Scientist: The target is a thioesterase from Actinoalloteichus, with this sequence: MTSPESTPMDVPARFGHFGPAQIHFEDLDANGAVHDSRYLLLVERAVMDYWFERGWHYDPPLSRFDDVCLVVRHVAIGFHTPIIGVGPITVHFWIDQVATSSLTYGFHVLSADLSVLHAEGSRTQVRSDPSTHHPITLSVEMVAEAHRLRRPRGFALGG

The starting design is a 69-residue minibinder: SDIVTINVLGKRFTFDLSKSPLFSVVFEAELDGKTDSFVLTLRVKDGEPYATLINRDTKEFWELDVELQ

Predicted structure:
């Protein structure tokens, strides 16, 4: 039995977001597996759905957040068990870093019942000036909301 | 051979990473007086064993400390 003092079970523990997603026939390759390029869209859509529900909008007058121009700077994905066939899946994501002008997400692409890890990785978005493409400091509103997705620090499971 | 043993929630799991790049095990365990369903997933990430646990009923997750033997 492992008994380290750093157990996450003793800390308020639900963090990040579990967003549903749906695999459609057009996502599949000739072998009936989701094409690797489609995983990025599944993650992006789940993240966008989260922010839409909290008042983000691509049309600046409608948005709760001034941070409308967000561009992807970096993505890393590791693929594990392929997604086979159409149906529901789950995207689990959280924020690993809030920087001056960027947010870095960690994510899992999971089966709908959470029992299979299909893929995992990271995704970094940068707030940019749409005319100059230079980074802009994230708004206070976006930073505040992003902290709700932060991974808690300093805990582990005991046996 | 890369043997990893993980003890969590009163269960002991042994995996041989030389046999598969990824292991997932669904199991039931008690936590805070409730019996919930969990999934333990082990793989190599950035050259190191990396284990996560998800409570499938509450959607909580944890990184577990793991070392190669």
């Amino acid at each position: 039995m492992t008994s380290p003092e750093s157990t996450p079970m003793d800390v308020p523990a639900r963090f990040g977001h579990f967003g549903p997603a749906q695999i459609h026939f057009e996502d599949l390759d000739a072998n009936g597996a989701v094409h690797d390029s489609r995983y990025l869209l599944l993650v992006e859509r789940a993240v966008m759905d989260y922010w839409f529900e909290r008042g983000w909008h691509y049309d600046p007058p409608l948005s709760r957040f001034d941070d409308v121009c967000l561009v992807v700077r970096h993505v890393a994905i590791g693929f594990h068990t392929p997604i086979i066939g159409v149906g529901p899946i789950t995207v689990h994501f959280w924020i690993d870093q809030v920087a001056t002008s960027s947010l870095t997400y960690g994510f899992h692409v999971l089966s709908a019942d959470l029992s299979v890890l299909h893929a995992e990785g990271s995704r970094t978005q940068v707030r940019s000036d749409p005319s100059t493409h230079h980074p802009i400091t994230l708004s206070v509103e976006m930073v505040a909301e992003a902290h709700r997705l932060r991974r808690p620090r300093g805990f582990a499971l005991g046996g | 051979s890369d043997i990893v043993t993980i003890n969590v929630l009163g269960k002991r799991f042994t995996f041989d990473l030389s046999k598969s790049p990824l292991f997932s095990v669904v199991f039931e365990a008690e936590l805070d007086g409730k019996t919930d369903s969990f999934v333990l997933t082990l793989r190599v990430k950035d050259g190191e064993p990396y284990a996560t646990l998800i409570n499938r009923d509450t959607k909580e997750f944890w990184e577990l400390d793991v070392e190669l033997q």

How does it sit on the target?

Colleague: Every structure and binding effect here is computed, not measured. The binder mainly uses strands 4 to 6. Its Ile54 lies against target Leu110 and Leu114, and its Phe61 meets the rings of target Phe15, His92, Trp94 and His108. Binder Arg43, Arg56 and Glu63 form salt bridges with target Glu120, Asp113 and Arg151, respectively. This design is the parent sequence until a candidate improves on it.

Scientist: What happens with L22D, V26T and F38L?

Colleague: They are expected to hurt badly, so the parent sequence stays. Binder Leu22 originally grazes target His80, Thr81 and Leu117, binder Val26 grazes target Ser115, and binder Phe38 makes no lasting contact. The candidate cannot be placed reliably, and such light contacts don't explain why.

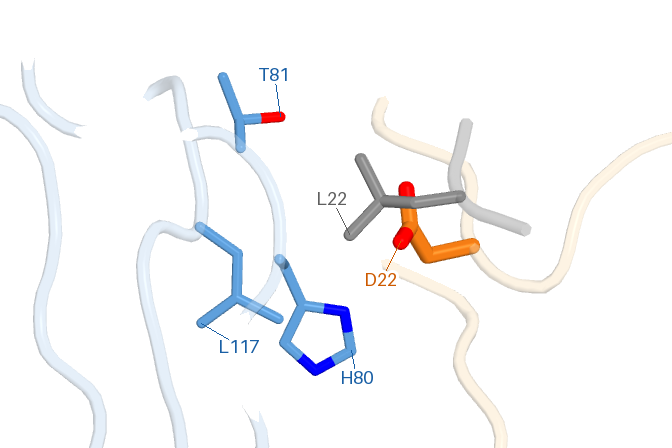
Binder mutation L22D, with the old side chain gray, the new one orange, and target His80, Thr81 and Leu117 blue. Each close-up shows one of several predicted models, with close polar atoms joined by dashes; the text counts only contacts that most of the models share.

Scientist: And W62Y, on strand 6?

Colleague: It is computed to be about neutral and isn't kept. Tryptophan rests against target Met9 and Leu157, tyrosine against Pro12 and Leu157, so either aromatic seems to serve.

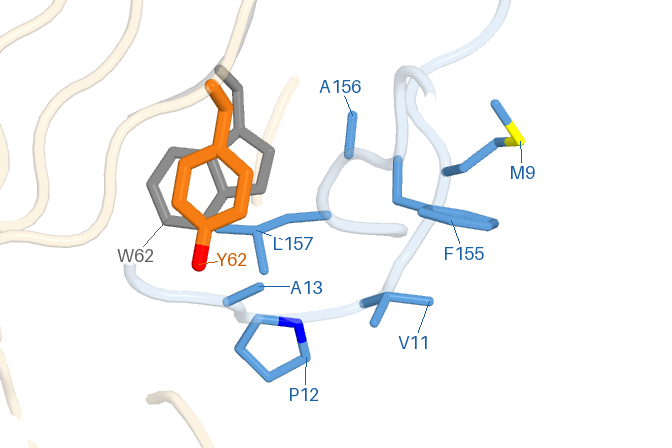
Binder mutation W62Y with target Met9, Pro12 and Leu157.

Scientist: How about V39A, R43E and K59R?

Colleague: The modelled interface deteriorates sharply, leaving no dependable placement. In the parent sequence, Val39 touches target Ser115, Lys59 touches target Phe18, and Arg43 pairs with target Glu120. R43E would put two negative charges together, a plausible cause, though it isn't isolated.

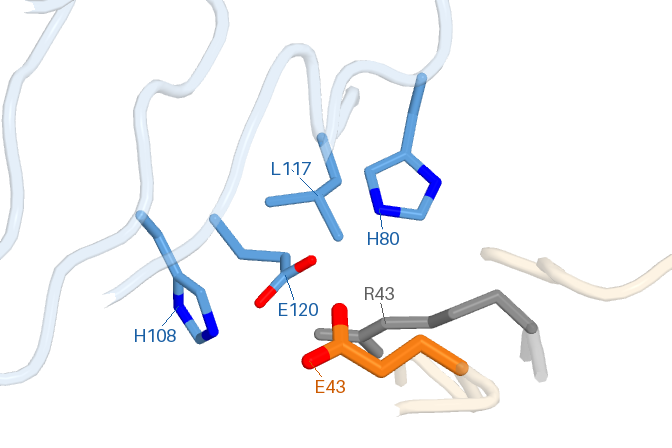
Binder mutation R43E with target His80, Leu117 and Glu120.

Scientist: What do V8A, L22K and E60P do?

Colleague: They are computed to be very unfavorable, and the binder's position becomes uncertain. Beforehand, its Val8 meets target Leu157, its Leu22 skims target His80, and its Glu60 lies against target Arg14. Proline lacks a backbone NH and might disrupt strand 6, but any of the three could contribute.

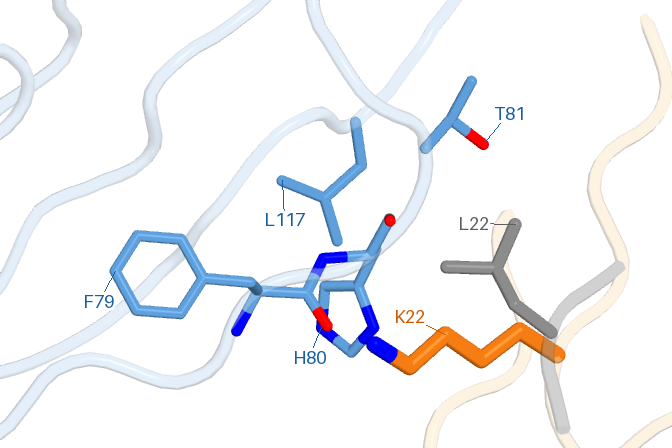
Binder mutation L22K, overlaid on the parent's pose, with target His80, Thr81 and Leu117.

Scientist: What about F61A, on strand 6?

Colleague: The modelled interface improves greatly, and this becomes the parent sequence. Phenylalanine contacts target Phe15, His92, Trp94 and His108, whereas alanine sits against Phe15 and Phe18. The binder shifts, so its Ile54 gains target Phe18 while its Trp62 leaves target Leu157. The bulky ring may have kept the binder from settling against this aromatic patch.

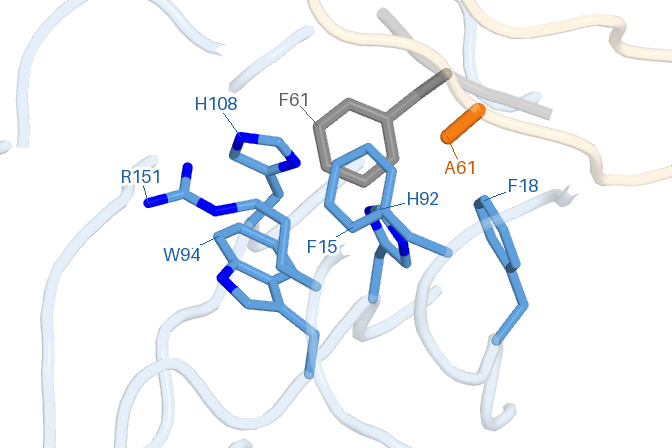
Binder mutation F61A with target Phe15, Phe18, His92, Trp94 and His108.

Scientist: And F23L, on strand 3?

Colleague: It is expected to make little difference and isn't carried forward. Neither side chain engages the target consistently.

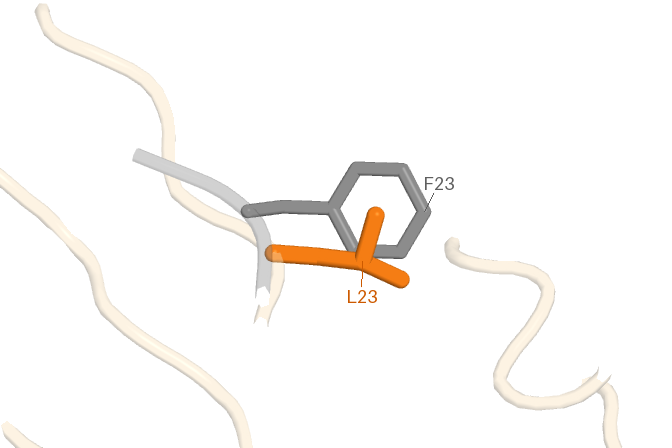
Binder mutation F23L, with no target residue near enough to draw.

Scientist: How do L22S, R43Y and E63D fare?

Colleague: They are expected to help, and all three enter the parent sequence. Binder Leu22 touches target His80 and Leu117, while serine hydrogen-bonds to His80. Binder Tyr43 gives up arginine's salt bridge to target Glu120, but keeps the hydrogen bond to target His108 and now lies against that residue too. Binder Asp63 preserves the bridge to target Arg151, and binder Thr52 gains target Phe15 and His108. The fit may be snugger, though no single mutation can take the credit.

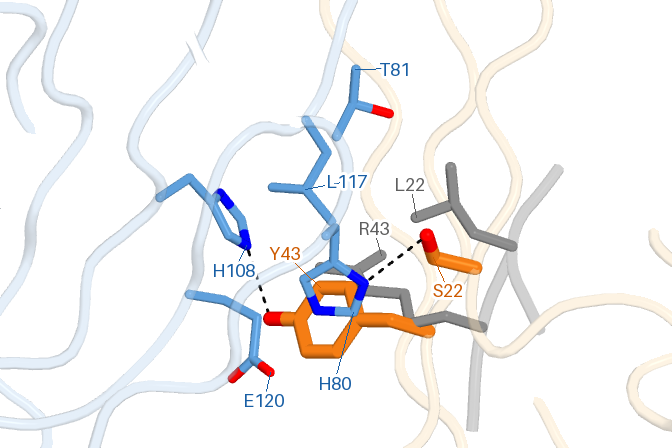
Binder mutations R43Y and L22S with target His80, His108, Leu117 and Glu120.

Scientist: What about K45A, E60R and A61Q?

Colleague: That set is computed to be strongly unfavorable, with no trustworthy pose. In the parent sequence, Lys45 only brushes the target near Glu120, Glu60 forms a salt bridge with target Arg14, and Ala61 shares a backbone hydrogen bond with target Phe15. Arginine could repel Arg14, and glutamine could crowd the closely paired backbones.

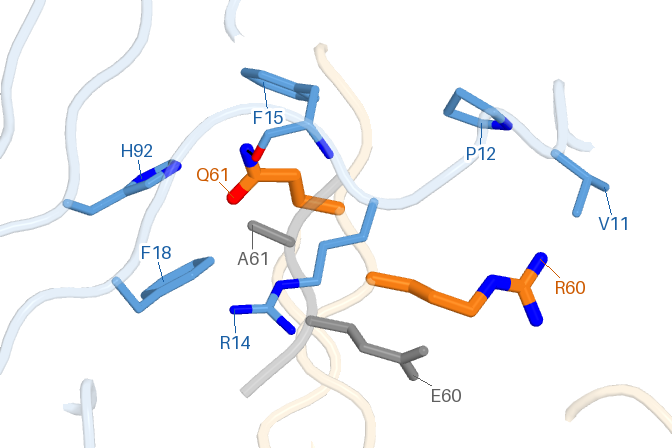
Binder mutations A61Q and E60R with target Arg14, Phe15 and Phe18.

Scientist: And D32H, I54W and D63N?

Colleague: These are expected to hurt severely, and no clear arrangement emerges. Binder Asp32, in a loop, has no regular partner, but binder Ile54 fits against target Phe18 and Leu114, where tryptophan may be too large. Asparagine also removes the charge that binder Asp63 offers target Arg151.

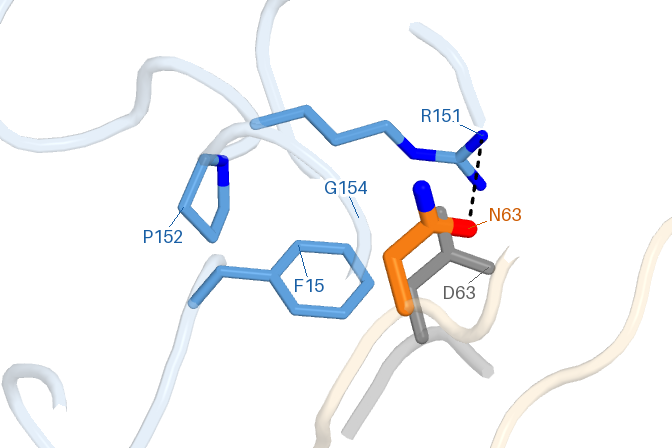
Binder mutation D63N with target Phe15 and Arg151.

Scientist: What follows from P21F, R56E and E60Q?

Colleague: The modelled interface deteriorates so far that the pose is unresolved. Binder Pro21 only grazes target His80, but binder Arg56 holds target Asp113 through a salt bridge and a hydrogen bond to its backbone. Reversing that charge while neutralizing binder Glu60, the partner of target Arg14, probably costs both salt bridges.

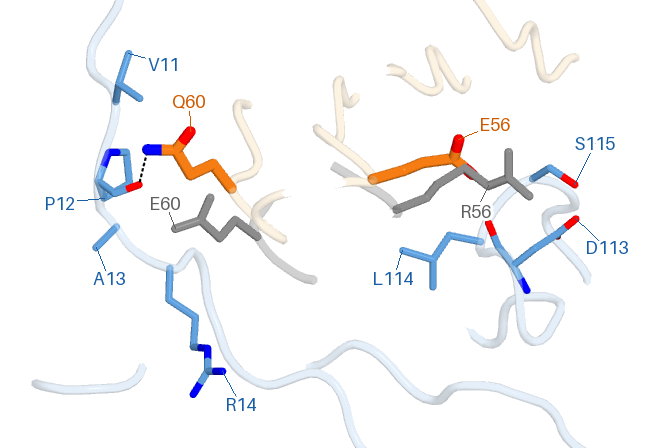
Binder mutations R56E and E60Q with target Arg14 and Asp113.

Scientist: How about D32Y, I54W and E60D?

Colleague: They are computed to be highly unfavorable, again without a credible placement. Aspartate keeps the charge of binder Glu60 but may fall short of target Arg14. Both candidates carrying I54W fare badly, suggesting limited room by target Phe18 and Leu114, although both also change binder position 32.

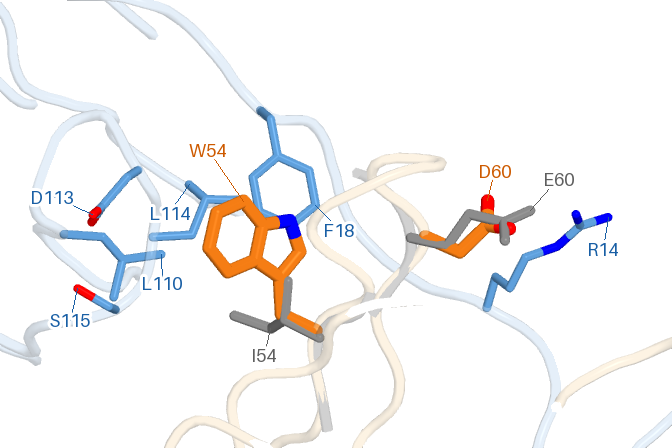
Binder mutations I54W and E60D, overlaid on the parent's pose, with target Arg14, Phe18 and Leu114.

Scientist: What of D32E, K59G and D65Y?

Colleague: They are expected to hurt, so the parent sequence stands. Binder Tyr65 rests on target Phe155 and Ala156, which aspartate hardly reaches, and adds a backbone hydrogen bond to Phe155. But binder Gly59 loses most of lysine's contact with target Phe18, and position 32 still has no partner. Elsewhere, binder Val8 gains target Leu157 and binder Trp62 loses target Val11. A flexible glycine in strand 6 may cost more than the new contacts repay.

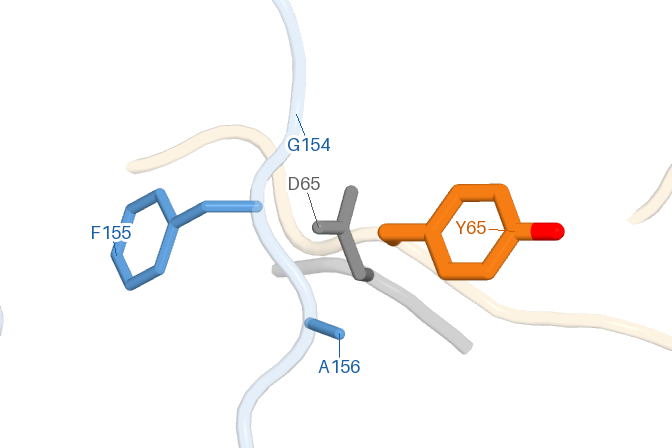
Binder mutation D65Y with target Gly154, Phe155 and Ala156.

Scientist: And S22T, Y43F and I54R?

Colleague: The modelled interface deteriorates drastically, and the binder has no settled position. Phenylalanine lacks the hydroxyl that binder Tyr43 presumably offers target His108, and arginine at binder position 54 brings a charge toward hydrophobic target Phe18 and Leu114. Threonine might also disturb the hydrogen bond from binder Ser22 to target His80.

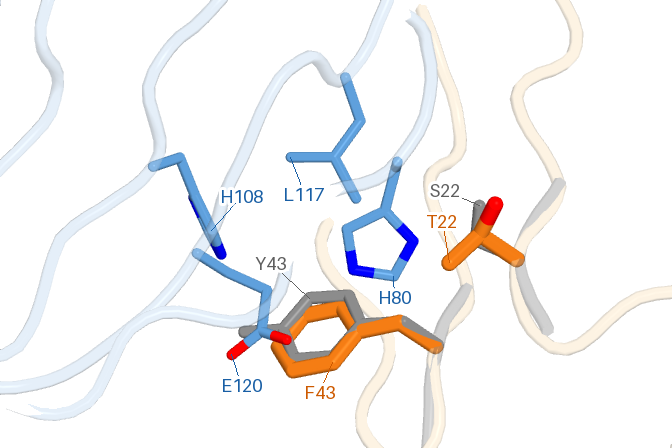
Binder mutations Y43F and S22T, overlaid on the parent's pose, with target His80 and His108.

Scientist: What about S22T, S24H and L31M, all on strand 3?

Colleague: Together they are expected to hurt a great deal. Binder His24 hydrogen-bonds to the backbone of target Ser115 and Leu117, which serine only skims, but binder Thr22 loses the hydrogen bond to target His80. Binder position 31 stays unengaged. The binder shifts: its Tyr50 gains target Arg151, while its Val39 leaves target Ser115 and its Thr41 and Tyr43 leave target Leu117. The new contacts may come at strand 4's expense.

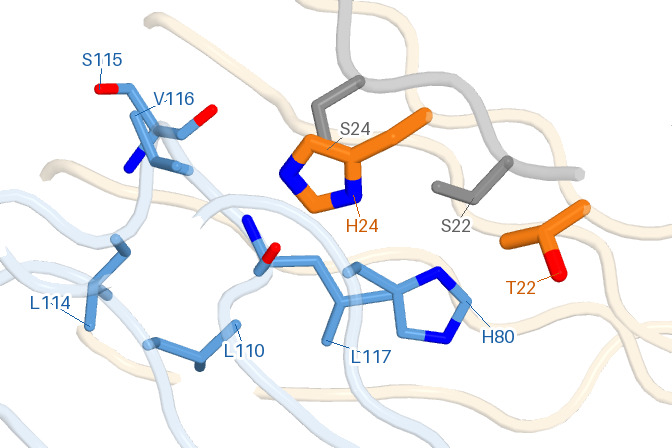
Binder mutations S24H and S22T with target His80, Ser115, Val116 and Leu117.

Scientist: And L31D alone?

Colleague: It is computed to be unfavorable and is dropped. Neither residue holds a contact with the target, yet binder Thr52 loses target Phe15. The effect looks indirect, perhaps because aspartate suits a strand poorly.

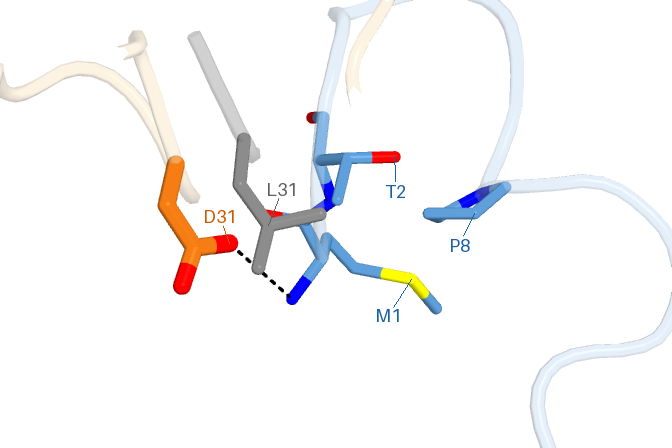
Binder mutation L31D with target Met1, Thr2 and Pro8.

Scientist: What does W62Y do in the current parent sequence?

Colleague: The modelled interface is about as good as before, so the mutation isn't adopted. Tryptophan touches target Val11, Ala13 and Arg14 and hydrogen-bonds to the backbone of Pro12, while tyrosine simply lies against Pro12 and Arg14. Binder Tyr50 gains target Arg151 and binder Ala61 gains target His92, which may compensate.

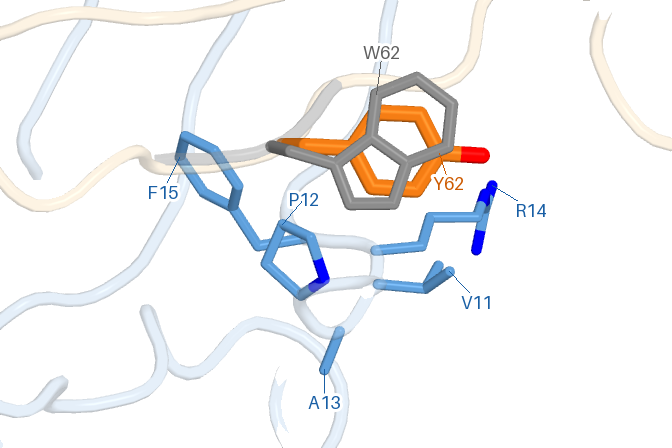
Binder mutation W62Y with target Val11, Pro12, Ala13 and Arg14.

Scientist: And W62Y together with L9F and K45A?

Colleague: That combination is computed to be favorable and becomes the parent sequence. Binder Phe9, in a loop, brushes target Ser6, where leucine has no stable contact. Binder Ala45, like lysine, only grazes target Glu120. Binder Tyr62 lies along target Pro12, Ala13 and Arg14 without tryptophan's hydrogen bond. Since W62Y alone is neutral, the gain probably needs at least one of the others, but these contacts don't explain it.

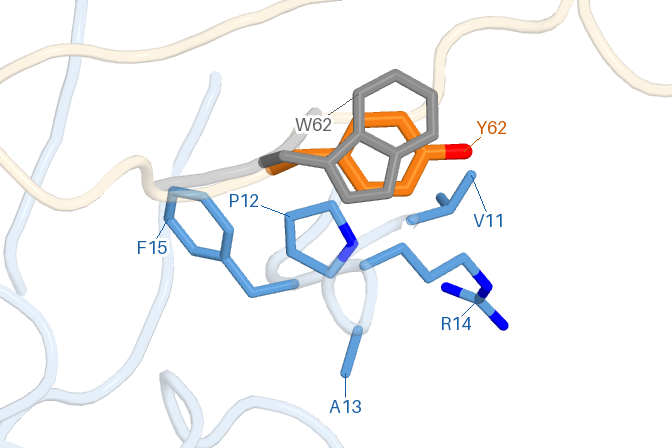
Binder mutation W62Y with target Pro12, Ala13, Arg14 and Phe15.

Scientist: Which design is best overall?

Colleague: That one, carrying L9F, L22S, R43Y, K45A, F61A, W62Y and E63D. Its interface is confidently predicted and computed to be far more favorable than the starting one. Its sequence is: SDIVTINVFGKRFTFDLSKSPSFSVVFEAELDGKTDSFVLTLYVADGEPYATLINRDTKEAYDLDVELQ

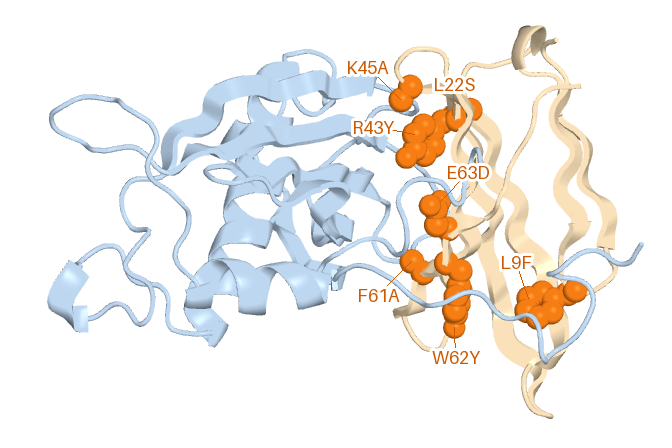
The whole final complex, with the target pale blue, the binder pale orange, and side chains that differ from the start as orange spheres.

Scientist: So what does this target want from a binder?

Colleague: Most clearly, the predictions favor a small residue at binder position 61, where alanine sits against target Phe15, Phe18 and His92 and pairs with the backbone of Phe15. Beside it, position 62 accepts tyrosine or tryptophan.

The other preferences are less certain, because they come from grouped mutations. The predictions favor a medium-sized hydrophobic residue at binder position 54 against target Phe18, tyrosine at 43 for target His108, and serine at 22 for target His80. They also favor complementary charges: arginine at 56 for target Asp113, glutamate at 60 near target Arg14, and an acid at 63 for target Arg151.

They disfavor reversing or removing those charges, and, on the binder, bulk at 61, tryptophan or arginine at 54, an acid at 31 or 43, and proline or glycine in strand 6. Extra contacts at the rim appear to be a poor trade when the central strands lose theirs.